The target was K structural protein.

Target sequence: MDLNLKVESFTQDRRDWLGSAHGTDAPVSVTLDVSKFTKATHYPDGYIKSGLPLGKITTGGKYGPYDDTATDGRQTLVGFLFTAQDVDARKVASTSVVGSMLIHCFIREAKLPVAVDAAGKTDVAGRIIFV

Starting antibody Fv, numbered sequentially along each chain: VH: DVQLQESGPSLVKPSQTLSLTCSVTGDSISLYFWSWIRKFPGNRLEYMGYVFFSGSTSYNPSLKSRISITRDTSKNQYYLDLNSVTTEDTATYYCANILSDYWGQGTLVTVSA VL: DIVLTQSPATLSVTPGNSVSLSCRASQSVNSALHWYQQKSHESPRLLIKYASTRASGIPSRFRGRGRGTRFRLSINSVETEDFGMYFCQQFYNELFTFGGGTKLEIK

Predicted starting complex, target first:
């Protein structure tokens, strides 16, 4: 018997992490590598929240969560996920999801779903402003 | 290394348009907030506004519709136009990146009859 | 507009002594505040970013602190090259503003 689960909260992502509408008219299309995401950290409710800090995976050009300790390219902050992404928890590891990323914006730091360290702020200095 | 250099007239008559160019070498202008800032004779700094690569702008409300900041990505340049100047616009004008330590040398513009 | 009020307007100090400069915002800017130094006939130079982080190449005698509406720049053991103007600047929103400045001069 197959039970369908609905993730209602996905459509209620309000982007409280945005400090203004500035720069939100020019997001960049990205492909997320879901295998780099952890359910408990990044999608405990079945979706990846907007505002998640992103890094680019050098091999293949997909994106994953910013991780200053990574060695695959994600150690460099590139931008922030603009739209929440629904993730089926049963399709872990090999699923890719298309989304959008902001590379130029104002960020309310305290409202981010995952904190950004000083190294990450340096990576985007000059185009992303933390308030 | 990024270098910024202002160019334009050093003397402008009242009611004319002050037009300045900032030439950027080194890094790409495409990912940065590019600003104009001026220093008045009394050492007060005024942030005039910025343009981003996309063409998005933000202007100091005190300059209202007199100011225009534009860019030409093919020349790696951005521009200041300040309309209807008065002697109160006499200042040293800087182009700068607002979040980094990149400043032009500054250019003194005098507005007098 | 977010108004930044710097005090004192002028601070006279003997080299080797320490000083503290104040910047007060008319509303909270969280940590979105920079400190700049400007010496005579030079362009401004970024000293402190995000209220407390020294910019590249800035000596450790410069220290920033504060959050919200009250900020301080400390200079331990002032050196002769430190004399000049000091400005705070907020970037909490797209309408950036500068403080009126503090002149640091030799006593």

Every structure and binding outcome described here came from computation rather than experiment.

The first variant combined heavy Phe33 to Tyr in CDR-H1 with light Ala32 to Arg in CDR-L1. Neither original residue had assignable contacts, because the starting design could not be placed reliably on the target. The predicted result was a loss. The variant's placement was also uncertain, leaving no structural explanation, and the starting design remained the parent.

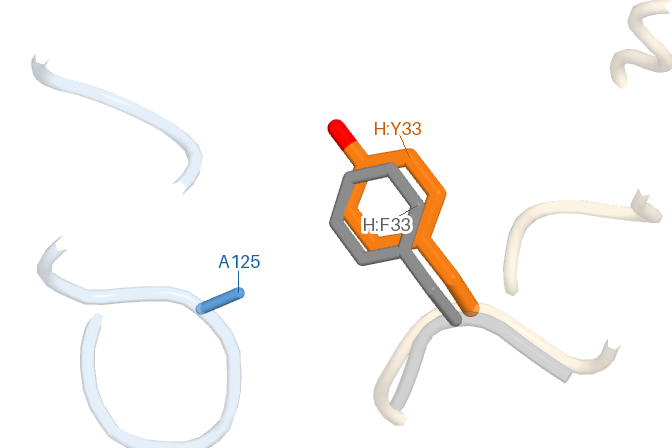
Heavy Phe33 to Tyr near target Ala125, with the old binder overlaid on the new pose, the old side chain gray, the new one orange and the target blue. In every panel, a dashed line is a polar contact in that particular model; the text follows the consensus of the predictions, so the two can differ.

Heavy Leu99 to Phe and Ser100 to Lys changed two CDR-H3 residues whose contacts were likewise unknown. The pair made the modelled binder far stickier, and this variant became the parent. Heavy Phe99 rested against target Ile129, and heavy Lys100 against target Ala125 and Gly126. The larger side chains may have anchored the loop through nonpolar contact, although their contributions could not be separated.

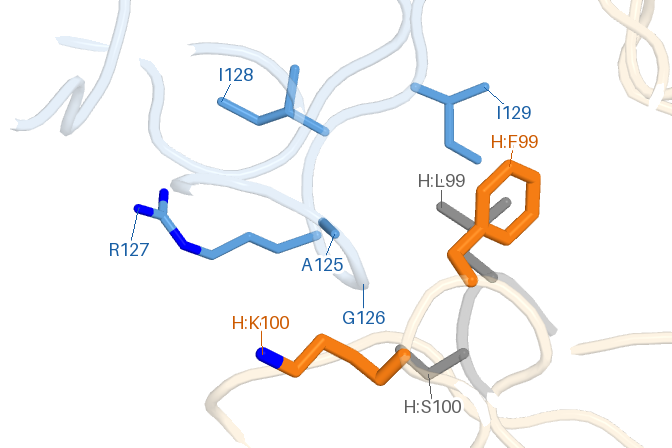
Heavy Leu99 to Phe and Ser100 to Lys beside target Ala125 through Ile129.

Heavy Ser56 to Gln, in CDR-H2, was paired with heavy Lys100 to Ala. The serine had grazed target His22, while the lysine lay against target Ala125 and Gly126. The computed verdict was strongly unfavorable. Heavy Gln56 gained a hydrogen bond to target His22, but the alanine scarcely reached the lysine's former partners. That lost packing probably outweighed the new bond.

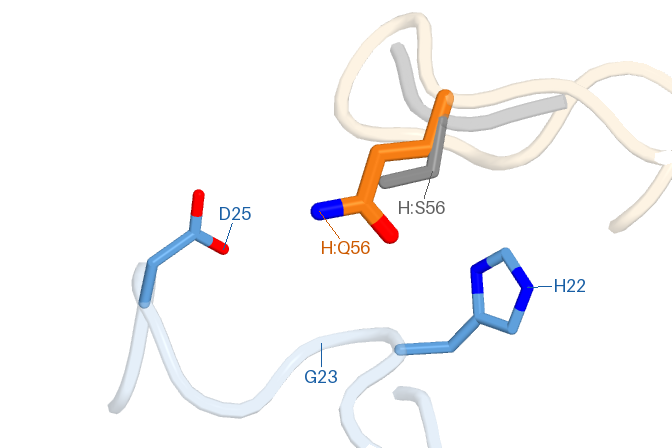
Heavy Ser56 to Gln near target His22, Gly23 and Asp25.

Heavy Phe33 to Leu came next, with light Asn93 to Thr in CDR-L3. The phenylalanine had contacted target Gly126, Arg127 and Ile129, and the asparagine had brushed target Phe106. Binding was expected to weaken. The leucine kept a backbone hydrogen bond to target Gly126 and reached Phe106, but the threonine made no lasting contact. Heavy Asn97 lost its hydrogen bond to target Gly126 and light Phe96 left target Ile129, which may have contributed.

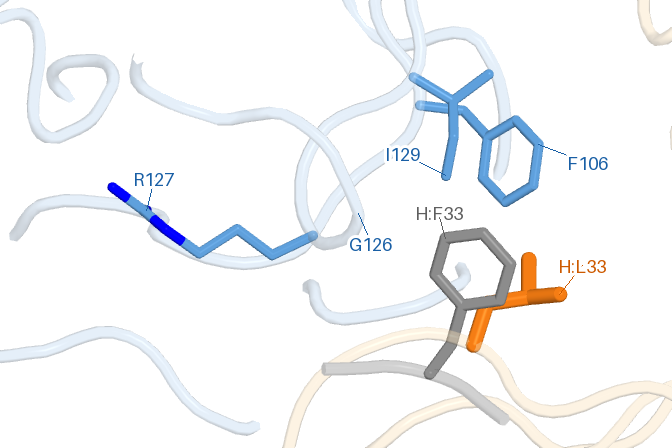
Heavy Phe33 to Leu among target Phe106, Gly126, Arg127 and Ile129.

Heavy Phe33 to Leu was then combined with heavy Thr57 to Ala, at a CDR-H2 position that just reached target His22. The pair was predicted to be roughly neutral, and the parent was retained. The leucine preserved the backbone bond, but the alanine lost contact, and hydrogen bonds from heavy Tyr50 to target His22 and heavy Asn97 to target Gly126 disappeared. The contacts did not explain why this cost so little.

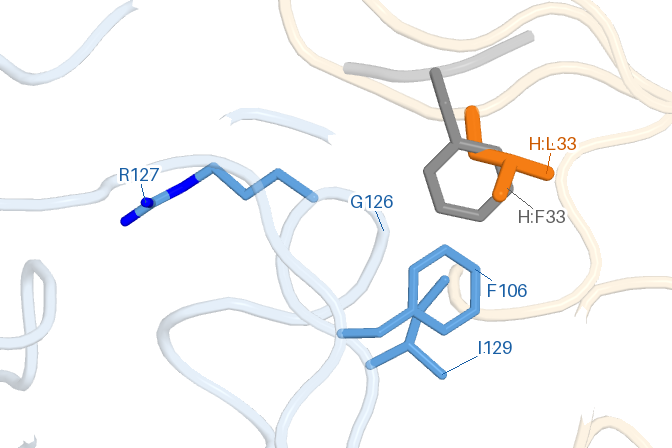
Heavy Phe33 to Leu beside target Phe106, Gly126, Arg127 and Ile129.

Heavy Phe52 to Thr in CDR-H2 accompanied light Glu94 to Asp in CDR-L3. The ring had covered target His22, Gly23 and His104, while the glutamate had hydrogen-bonded to target Ser20 and touched His22 and Phe106. The prediction classed the pair as affinity-reducing. The threonine retained packing only with target His22, and the aspartate merely skimmed target Phe106. Both replacements were plausibly too short to preserve the original contacts.

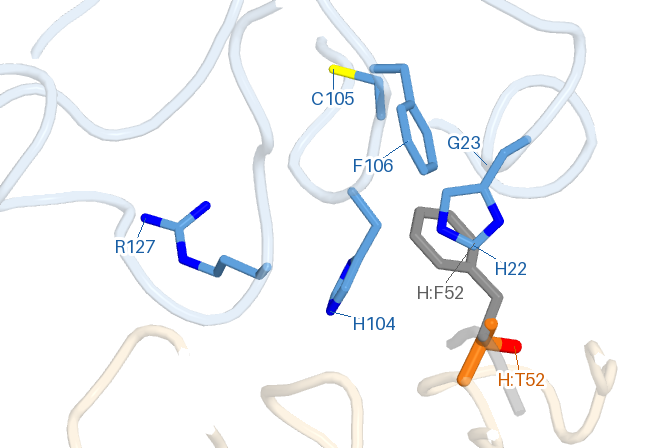
Heavy Phe52 to Thr near target His22, Gly23, His104 and Phe106.

Another variant joined heavy Ser56 to Asp with light Tyr92 to Arg and Glu94 to Asn. The serine had grazed target His22, the CDR-L3 tyrosine had grazed target Arg108 and Val131, and the glutamate had bonded to target Ser20. The computed call was a gain, and all three mutations entered the parent. Heavy Asp56 pressed against target His22 and hydrogen-bonded to the Gly23 backbone. Light Asn94 and heavy Tyr50 also packed against target His22, heavy Phe52 reached target Phe106, and light Arg92 stayed peripheral. A closer fit around the histidine was a likely reason.

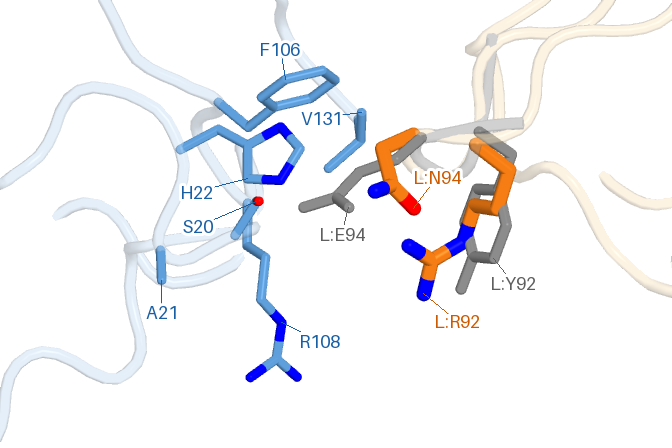
Light Glu94 to Asn and Tyr92 to Arg near target Ser20, His22, Phe106, Arg108 and Val131.

Heavy Ser54 to Gly and Thr57 to Ala trimmed CDR-H2 residues that lightly touched target Gly23 and His22, respectively. They rendered the modelled binder less sticky. Neither replacement held a contact, and heavy Asp56 lost both its packing and its hydrogen bond, suggesting that its neighbors together helped position it.

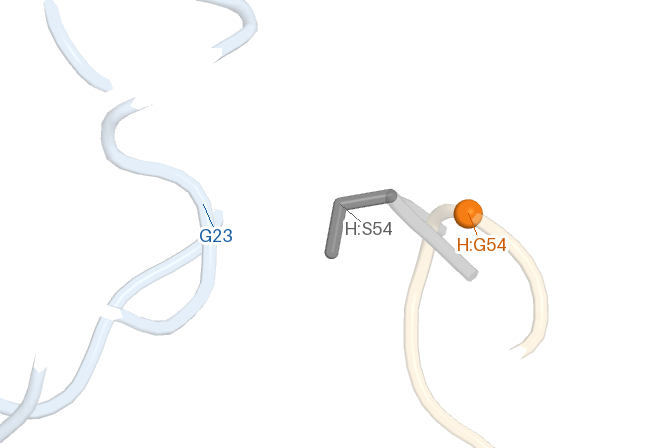
Heavy Ser54 to Gly near target Gly23.

Heavy Phe33 to Leu and Thr57 to Ala returned alongside heavy Asp101 to Gly in CDR-H3. The phenylalanine and threonine still had their earlier contacts, whereas the aspartate had no stable target partner. The predicted verdict was strongly unfavorable. The leucine reached target Phe106, but heavy Tyr50 lost packing with target His22, as did heavy Phe52 with target Cys105. The glycine, also out of contact, may have loosened its loop.

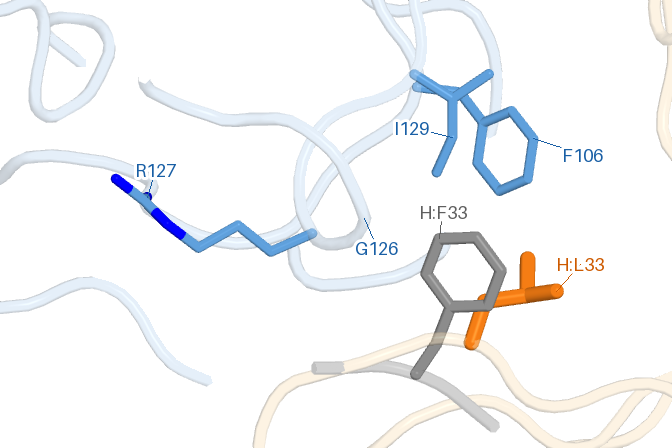
Heavy Phe33 to Leu with target Phe106, Gly126, Arg127 and Ile129.

Heavy Thr57 to Ala and light Asn93 to Thr altered residues in marginal contact with target His22 and Phe106, respectively. Binding was expected to weaken greatly. Both contacts vanished, heavy Tyr50 lost its bond and packing with target His22, and heavy Phe52 left target Cys105. The original residues may have supported these aromatic side chains indirectly.

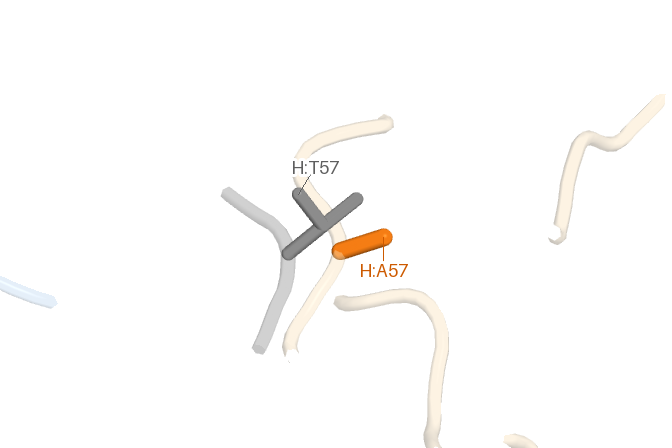
Heavy Thr57 to Ala, with no target residue close enough to draw.

Heavy Asn97 to Tyr in CDR-H3 was tested with light Asn93 to Leu. The heavy asparagine had touched target Gly126 and bonded to its backbone, while the light one had brushed target Phe106. The pair was predicted to be severely detrimental. No reliable pose remained, so crowding by the bulky tyrosine was only a possible explanation.

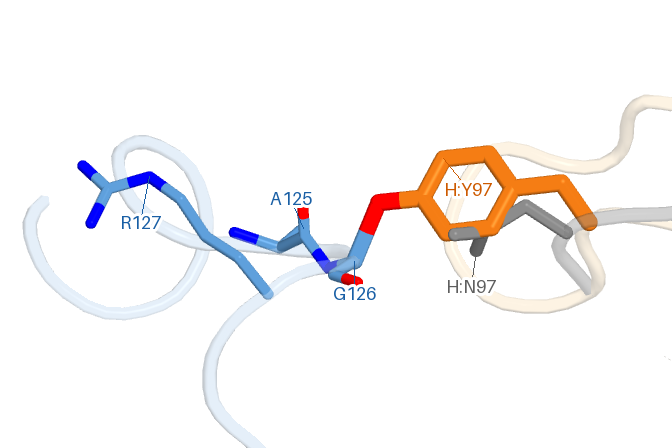
Heavy Asn97 to Tyr near target Ala125, Gly126 and Arg127.

Heavy Phe53 to Ile and Ser54 to Gly replaced a CDR-H2 ring lying against target His104 and a serine grazing target Gly23. The prediction was approximately affinity-neutral, and the parent stayed. The isoleucine kept the histidine contact, the glycine skimmed target Asp25, and light Asn94 gained a hydrogen bond to target Ser20. A branched hydrophobic residue apparently could substitute for the ring.

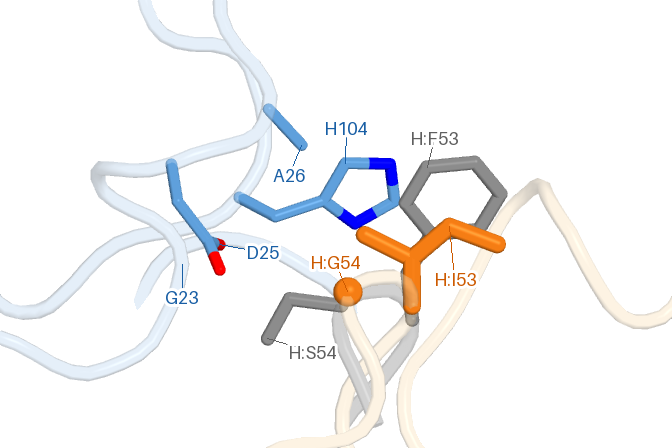
Heavy Phe53 to Ile and Ser54 to Gly near target Gly23, Asp25, Ala26 and His104.

Heavy Phe33 to Leu and Thr57 to Ala were next joined by heavy Ile98 to Leu, at a CDR-H3 position without persistent target contact. The computed call was a loss. Heavy Leu33 met target Phe106, and heavy Leu98 stayed out of contact. Heavy Asn97 lost its bond to target Gly126, while light Arg92 approached target Arg108, where repulsion between positive charges may have contributed.

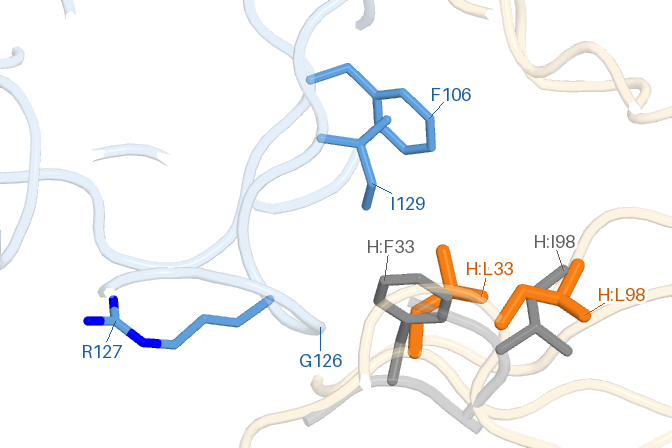
Heavy Phe33 to Leu and Ile98 to Leu near target Phe106, Gly126, Arg127 and Ile129.

Heavy Phe33 to Leu was also paired with heavy Ser54 to Gly, removing the ring beside target Gly126, Arg127 and Ile129 and the serine near target Gly23. The modelled binder became stickier, and both mutations were carried forward. Heavy Leu33 met target Phe106 and kept its backbone bond. Heavy Leu31, Tyr32 and Phe52 gathered around target Arg127, perhaps outweighing the lost hydrogen bond from heavy Asn97. Both mutations had appeared in neutral and losing variants, so their value seemed to depend on context.

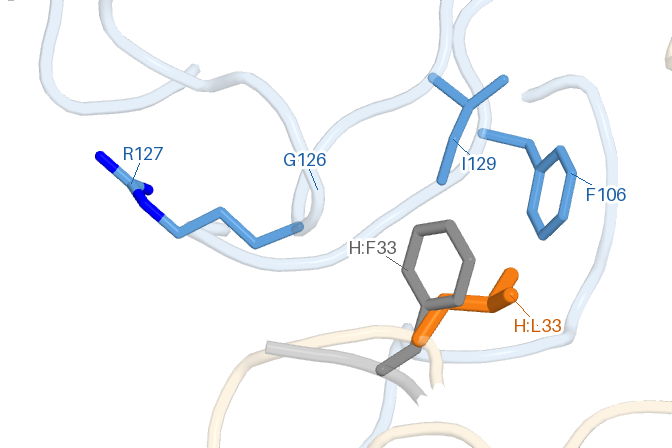
Heavy Phe33 to Leu near target Phe106, Gly126, Arg127 and Ile129.

Heavy Thr57 to Ile and Phe99 to Tyr changed the threonine bordering target His22 and the ring against target Gly126 and Ile129. The predicted verdict was strongly unfavorable. The isoleucine still grazed the histidine, but the tyrosine kept only target Ile129. Heavy Leu33 lost its packing and backbone bond, and heavy Asp56 approached the like-charged target Asp25. The added hydroxyl, the larger isoleucine or both probably shifted the interface.

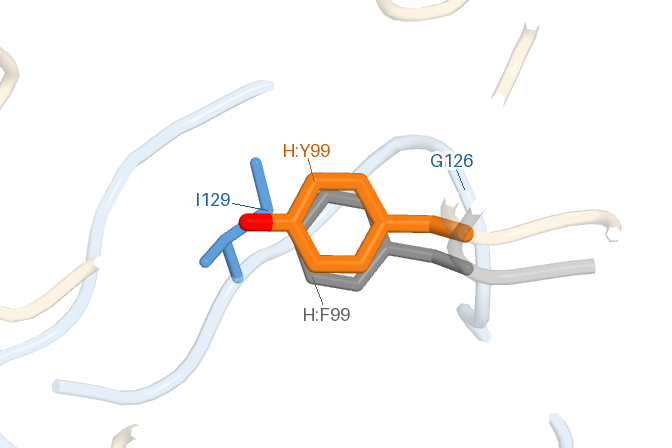
Heavy Phe99 to Tyr beside target Gly126 and Ile129.

The best design carried heavy Leu33, Gly54, Asp56, Phe99 and Lys100 with light Arg92 and Asn94. It had a confidently modelled interface and was predicted to bind far better than the start.

Final sequence: VH: DVQLQESGPSLVKPSQTLSLTCSVTGDSISLYLWSWIRKFPGNRLEYMGYVFFGGDTSYNPSLKSRISITRDTSKNQYYLDLNSVTTEDTATYYCANIFKDYWGQGTLVTVSA VL: DIVLTQSPATLSVTPGNSVSLSCRASQSVNSALHWYQQKSHESPRLLIKYASTRASGIPSRFRGRGRGTRFRLSINSVETEDFGMYFCQQFRNNLFTFGGGTKLEIK

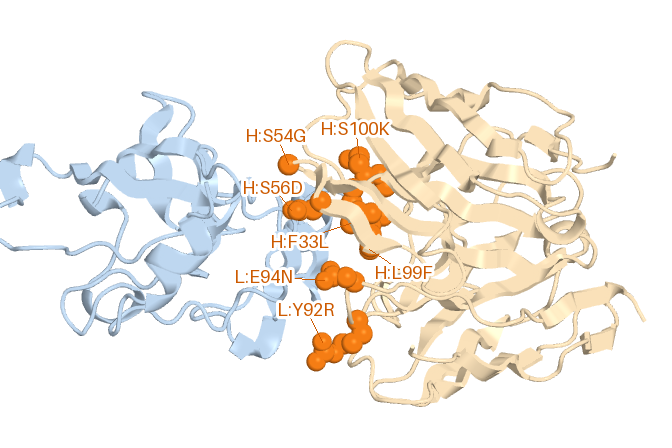
The final complex, with the target pale blue, the binder pale orange and the mutated side chains as orange spheres.

Overall, the predictions favored nonpolar packing secured by hydrogen bonds to the target backbone. Along target Ala125 to Ile129, this meant aromatic heavy Phe99, long heavy Lys100, and Phe or Leu at heavy position 33, bonded through its backbone to target Gly126. Around target His22, His104 and Phe106, they favored aromatic heavy Tyr50 and Phe52, a hydrophobic residue at heavy position 53, and polar heavy Asp56 and light Asn94. Light Tyr50, Phe91 and Phe96, never varied, added packing against target Phe130, Ile129 and Phe106, respectively.

The predictions argued against shortening heavy Phe52 or Lys100, placing tyrosine at heavy position 97 or 99, putting glycine at heavy position 101, or bringing like charges together. They also favored keeping heavy Thr57 and light Asn93 despite their slight contacts. Because every variant carried several mutations, these preferences remained inferences from combinations.